# Mutating a nanobody against a Planctomycetota luciferase domain-containing protein

The target was a luciferase domain-containing protein from a Planctomycetota bacterium.

Target sequence: MSLRAEFERRLLAWPGVSLRPSRFGGEVGFWVGEREFAHFHAGNEVDLRLTRAVVRRLRGELRADPRVEISSGGDWVAVRFPRSKSFERALELAWQAYAAHR

Starting nanobody (numbered sequentially, as is the target): QVQLQESGGGLVQAGGSLRLSCAASEHPESFYGLGWFRQAPGKEREFVAAINNPGGSTYYADSVKGRFTISRDNAKRTQYLQMSSLKPEDTAVYYCAASYLPSNVRDPEKYDYWGQGTQVTVSS

In silico complex, binder last:
């Protein structure tokens, strides 16, 4: 099972999460209710809709992580998880996006 | 502002059980990880147990594995540490903690909020 498939499986187990066409990325996105909070980029990379408030709260940790890139708008992050070591960090950040939109 | 408060500590005989509770003042479901640490007099604070919010993955120090169980009830904003088969070396002040991005659940530097602590004393 790929890390991308396992990530999808883990998020779909969260209350209220569904897959629907993305409003931002051209593929499917992860939604909670009527709000998209994540979608895959290419490969093992996920874009997470943290919001500006969450990005500001976590800024030090986000900037310290070389697998994380903050969007120019300051409200999304891209997170790479090419190996299992970075997979849990991607889940931690995805939870922050989910919590912000549920 | 999140505030954590432990309860359930006390004096217990060796071999006994205690259940510690940690209540949060706000939505603890925003944290990814919840943990318990302990500190005995003259010793450094040490990791006891942690639970991740999504999926419920649990982690334990080797010294407590098989005897302690961590759990949570997000609706009540409370996490629990069930302690069984207690030993005198478990005597310590127990602290609950919460983290947005724990990364290393065993590292106290990764926890954002801490409770005041509750004393557990195990007599022989």
């Amino acid at each position: 099972m790929s890390l991308r498939a396992e990530f999808e499986r883990r998020l779909l187990a969260w209350p209220g999460v569904s897959l629907r066409p993305s409003r931002f990325g051209g593929e499917v996105g992860f939604w909670v209710g009527e709000r998209e909070f994540a979608h895959f980029h290419a490969g093992n990379e996920v874009d997470l809709r943290l919001t500006r408030a969450v990005v500001r709260r976590l800024r030090g940790e986000l900037r310290a992580d070389p697998r994380v890139e903050i969007s120019s708008g300051g409200d999304w992050v891209a997170v790479r998880f090419p190996r299992s070591k970075s997979f849990e960090r991607a889940l931690e950040l995805a939870w922050q996006a989910y919590a912000a939109h549920r | 502002q999140v505030q954590l408060q432990e309860s359930g500590g006390g004096l217990v005989q060796a071999g006994g059980s205690l259940r510690l509770s940690c209540a949060a003042s706000e939505h603890p479901e925003s944290f990814y990880g919840l943990g318990w640490f302990r500190q005995a007099p003259g010793k450094e604070r040490e990791f006891v147990a942690a639970i991740n919010n999504p999926g419920g993955s649990t982690y334990y120090a080797d010294s407590v594995k098989g005897r302690f169980t961590i759990s949570r009830d997000n609706a009540k904003r409370t996490q629990y540490l069930q302690m069984s088969s207690l030993k005198p070396e478990d005597t310590a002040v127990y602290y609950c903690a919460a983290s947005y991005l724990p990364s290393n659940v065993r590292d106290p530097e990764k926890y954002d909020y801490w409770g005041q602590g509750t004393q557990v004393t195990v007599s022989s």

Every structure and binding effect here was predicted by computer, and none was measured.

## 1. Y32A and P54M

With Y32A and P54M, the binder likely ranked far above its parent, the starting design. In CDR1, Y32 had hydrogen-bonded to target E88 and rested against L91, E92 and W95, whereas alanine only grazed the surface.

In CDR2, methionine kept proline's contacts with target W14 and W95, reached L91 and E92, and added a backbone hydrogen bond to W14. Binder L101 also gained contact with target R89. The flexible methionine may have filled space the tyrosine vacated, though their contributions could not be separated. This variant became the parent.

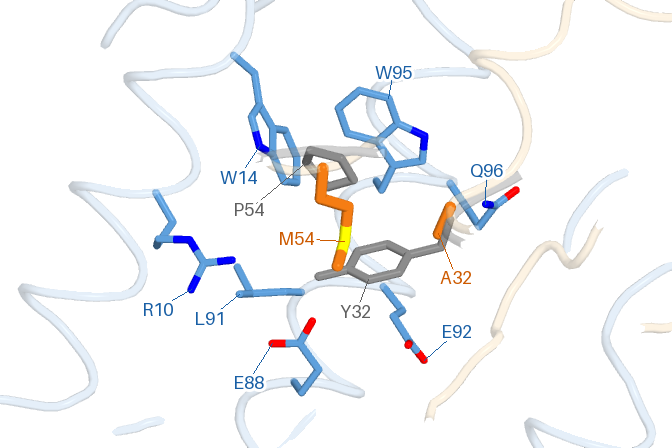
Y32A and P54M near target W14, E88, L91, E92 and W95, with old side chains gray, new ones orange and target residues blue. Only one of the repeated predictions is pictured each time, with dashes for its possible hydrogen bonds; some don't hold up in repeat predictions, and the text doesn't count them.

## 2. G56D

According to the prediction, G56D bound far worse than the parent. This CDR2 glycine had no lasting contact with the target, yet aspartate left the binder without a reliable pose. Contacts did not explain this, though the loop may have needed glycine's flexibility or disfavored the charge.

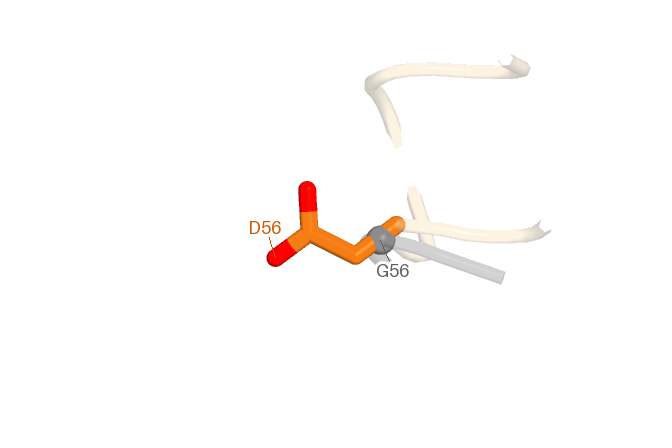
G56D, with no target residue near enough to draw.

## 3. M54I and P102L

M54I with P102L appeared to make the binder far less potent in the model. Isoleucine lost the backbone hydrogen bond to target W14 and the contact with L91. In CDR3, leucine traded proline's packing against target E92 for a backbone hydrogen bond, while neighboring S103 lost its bond to target R89. Either mutation could have contributed.

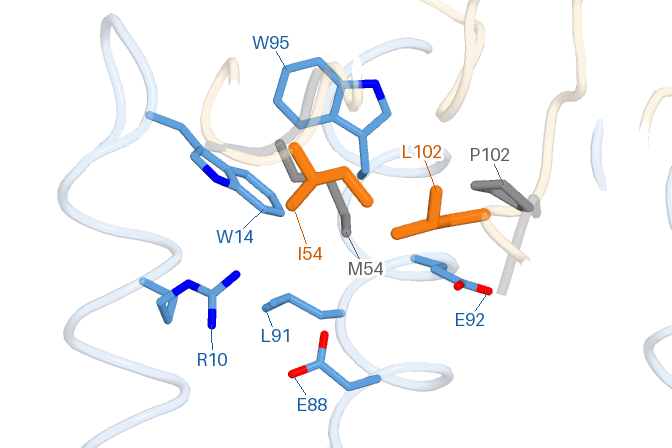
M54I and P102L beside target W14, L91, E92 and W95.

## 4. S103E

For S103E, the model indicated essentially unaltered binding. Serine's hydrogen bond to target R89 became a salt bridge with some packing, and the backbone bond to target E92 remained. The charge pairing may have been offset by the cost of stripping water from glutamate. The parent kept its serine.

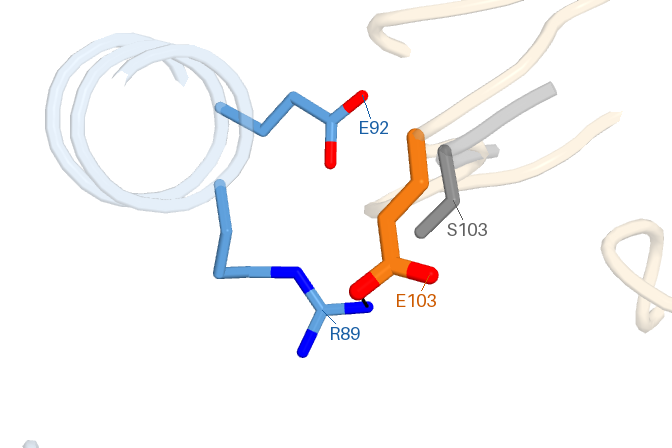
S103E next to target R89 and E92.

## 5. L101I

With L101I, the binder was predicted to rank far below the parent. Both side chains at this CDR3 position lay against the target's helical residues L58, E61, R89, E92 and L93, so the contacts offered no explanation. Isoleucine branches closer to the backbone, which perhaps spoiled a snug fit.

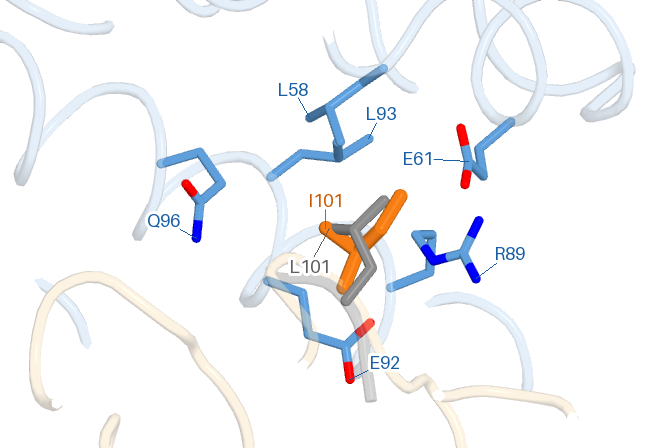
L101I among target L58, E61, R89, E92 and L93.

## 6. F31T and S103W

The variant carrying F31T and S103W was computed to bind far worse. In the parent, the backbone of CDR1's F31 had hydrogen-bonded to target W95, and S103 had bonded to target R89 and E92. No dependable pose emerged for the variant. Losing an aromatic ring in CDR1, crowding CDR3 with a new one, or both could have been responsible.

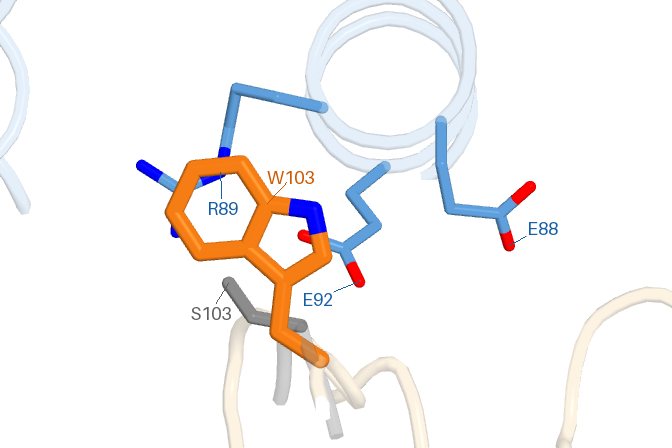
S103W near target E88, R89 and E92, with the variant overlaid on the parent's pose.

## 7. L101H and P102L

L101H and P102L together sharply reduced predicted potency, and the binder could not be placed with confidence. Polar histidine may have been a poor substitute for leucine against target L58 and L93. Removing the proline beside target E92 may also have loosened CDR3.

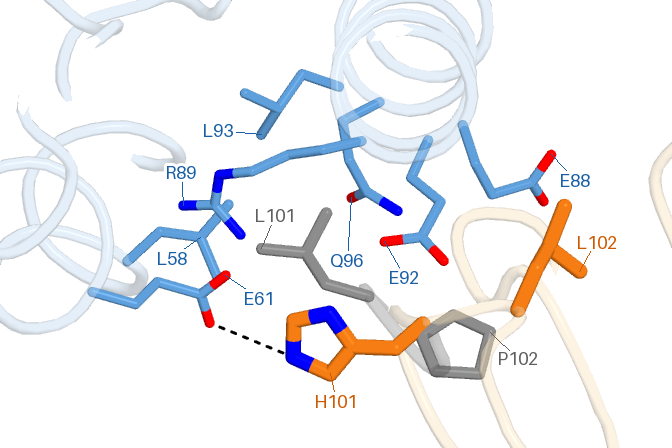
L101H and P102L with target L58, E61, R89, E92 and L93.

## 8. M54I

Modelled on its own, M54I impaired binding. Isoleucine touched the same target residues as methionine (W14, L91, E92 and W95), but the backbone hydrogen bond to W14 disappeared. Hydrophobicity alone seemed insufficient, and an unbranched chain may have let the backbone settle into place. The loss was smaller than in step 3, suggesting that P102L had added to it there.

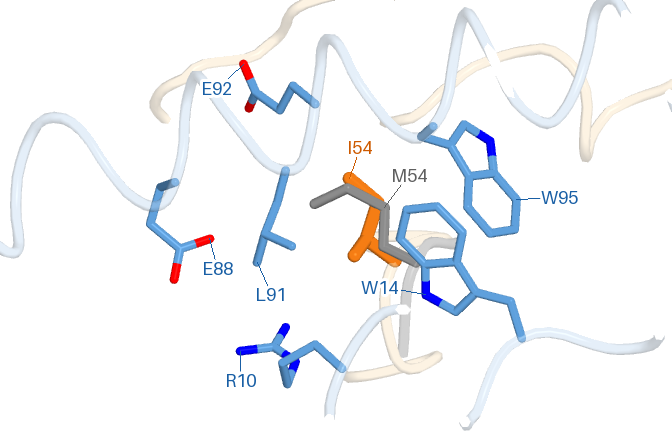
M54I against target W14, L91, E92 and W95.

## 9. N53Q and M54P

With N53Q and M54P, the binder fell far below the parent in predicted binding and had no convincing pose. Glutamine lengthened the CDR2 side chain that had leaned on target W95. Proline lacks methionine's reach and cannot donate a backbone hydrogen bond, and this time Y32 was not there to cover target L91 and E92. The blame could not be divided.

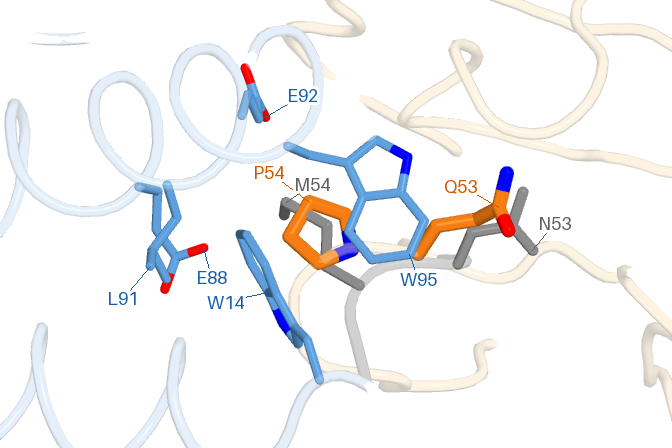
N53Q and M54P near target W14, L91, E92 and W95.

## 10. P102I

The prediction had P102I binding far worse than the parent. Like leucine earlier, isoleucine made a backbone hydrogen bond to target E92 in place of proline's packing. Meanwhile, binder Y100 lost touch with target L58, and S103 lost its bond to target R89. Proline's rigid ring probably held these CDR3 neighbors in position.

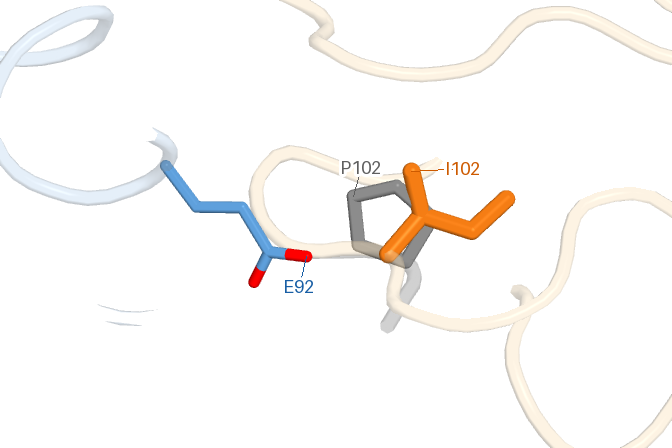
P102I beside target E92.

## 11. Y100S

Y100S was expected to leave the binder far less potent. The CDR3 tyrosine had lain against target R57, L58 and Q96, with a backbone hydrogen bond to Q96. Serine gave no trustworthy pose, presumably because it was too small to replace the ring's broad surface.

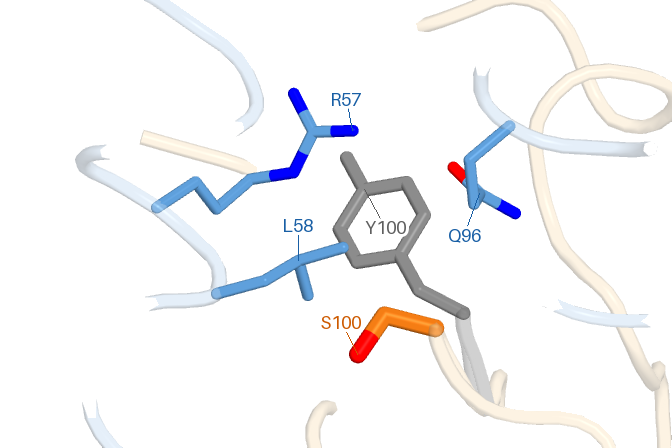
Y100S by target R57, L58 and Q96, with the variant overlaid on the parent's pose.

## 12. F31V

For F31V, the model returned severely impaired binding. The backbone hydrogen bond to target W95 gave way to a glancing contact, and binder E29 and N53 also lost their hold on that tryptophan. Since F31 had bonded through its backbone, its ring probably mattered by supporting the shape of the loops.

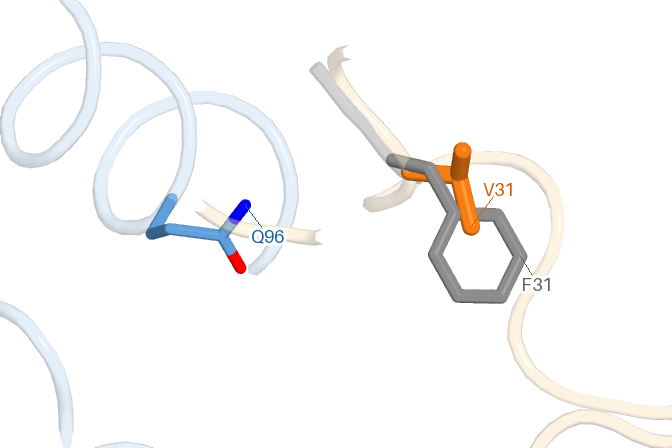
F31V with target Q96.

## 13. N53D

With N53D, the binder likely ranked far below the parent. Asparagine had rested on target W95, while the similarly sized aspartate produced no credible pose. A negative charge may have been costly against the aromatic ring, or the loop may have needed asparagine's amide.

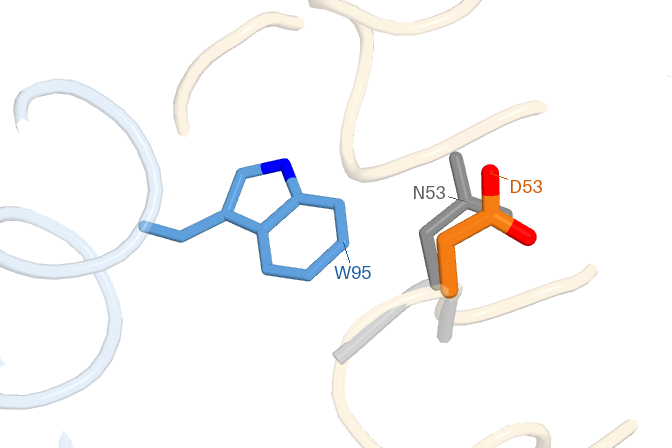
N53D next to target W95.

## 14. D112K

According to the prediction, D112K bound better than the parent. This CDR3 aspartate had sat close to the target's equally negative E61, and lysine formed a salt bridge with it. Turning repulsion into attraction was the likely benefit. D112K was carried forward into the new parent.

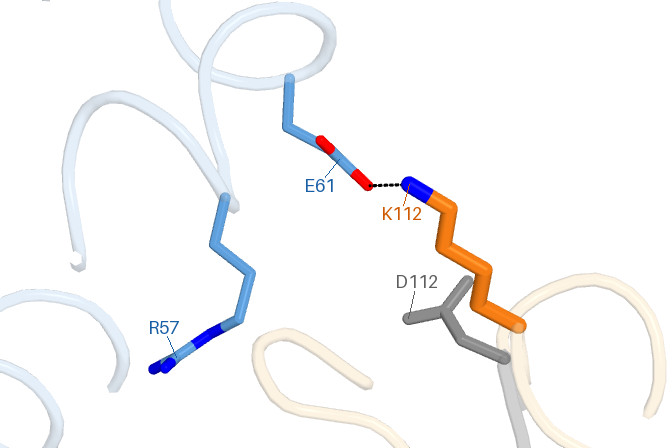
D112K near target R57 and E61.

## 15. P102R

P102R made the binder far less potent in the model. Arginine formed a salt bridge with target E61 but also approached the positively charged R89. Binder L101 and S103 both lost contact with R89, and S103 gained hydrogen bonds to target E88 and E92. As with isoleucine, a new bond apparently could not make up for disturbing the loop.

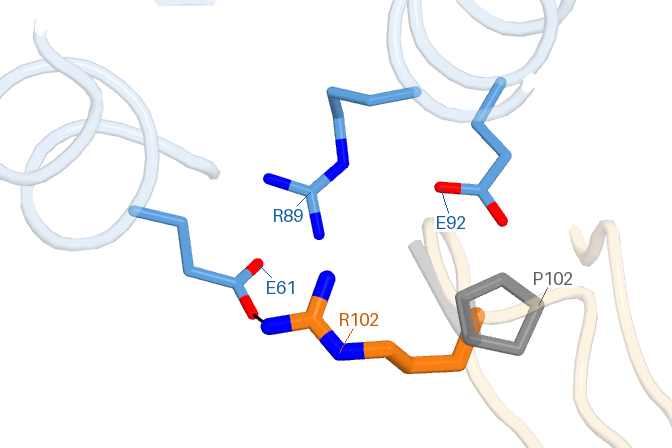
P102R among target E61, R89 and E92.

## 16. S30K and N53F

For S30K with N53F, the model pointed to greatly weakened binding. Lysine in CDR1 kept the backbone hydrogen bond to target Q96, phenylalanine still lay on target W95, and binder E29 gained packing against target R102. These contacts did not account for the drop or single out either mutation.

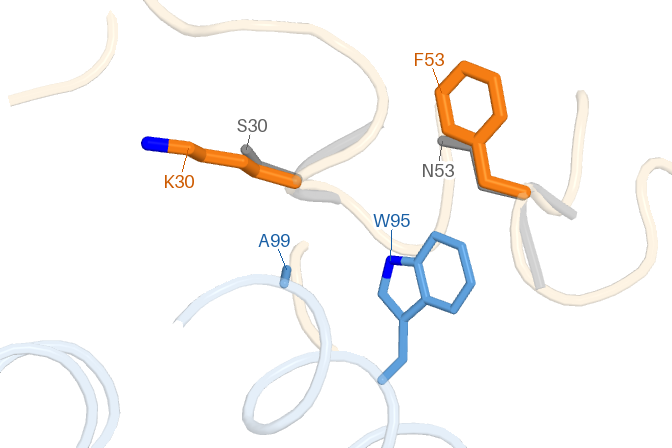
S30K and N53F near target W95 and A99.

## 17. N53S and Y100L

With N53S and Y100L, the binder ranked far below the parent in the prediction, and its pose changed. Serine only brushed target W95. Leucine lay against target E92, without tyrosine's packing on R57, L58 and Q96 or its hydrogen bonds to R57 and Q96. Shrinking either side chain could have unseated the binder.

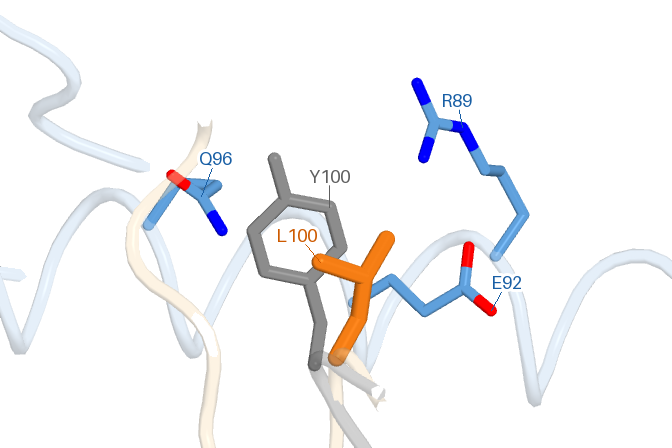
Y100L near target R89, E92 and Q96, with the parent overlaid on the variant's pose.

## 18. G55S

The G55S variant was predicted to bind better than the parent. Neither glycine nor serine at this CDR2 position made a persistent target contact, so the interface did not explain the gain. Serine may have steadied the loop beside M54. The mutation was kept.

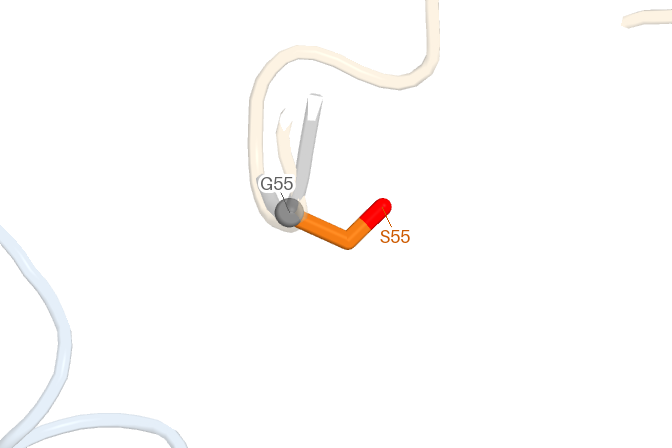
G55S, with no target residue within drawing range.

## What this target wants

The best design combined Y32A, P54M, G55S and D112K. It was predicted to bind far better than the start, with a confidently modelled interface.

Final sequence: QVQLQESGGGLVQAGGSLRLSCAASEHPESFAGLGWFRQAPGKEREFVAAINNMSGSTYYADSVKGRFTISRDNAKRTQYLQMSSLKPEDTAVYYCAASYLPSNVRDPEKYKYWGQGTQVTVSS

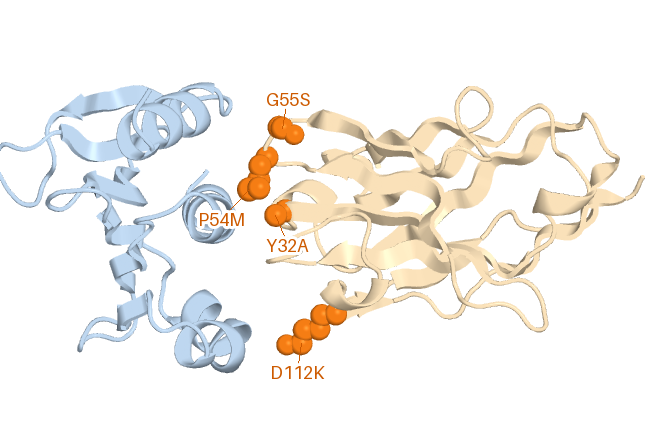
The final complex, with the target pale blue, the binder pale orange and side chains that differ from the start as orange spheres.

Around target W14 and W95, the predictions favored flexible, hydrophobic methionine at binder position 54, introduced alongside a small residue at 32. They also favored keeping aromatic F31 and neutral N53, while the backbones of binder E29 and S30 bonded to target W95, Q96 and R102.

Along the target's helices, they favored a large aromatic at binder position 100, leucine at 101 and rigid proline at 102. Position 103 accepted serine or glutamate opposite target R89. Lysine beat aspartate at 112, although its salt bridge to target E61 was not a firm feature of the final model. Away from direct contact, serine was preferred at 55 and glycine at 56.

The predictions argued against isoleucine at 54 or 101, aspartate at 53 or 56, smaller residues at 31 or 100, and replacing P102, even when the replacement made a new bond.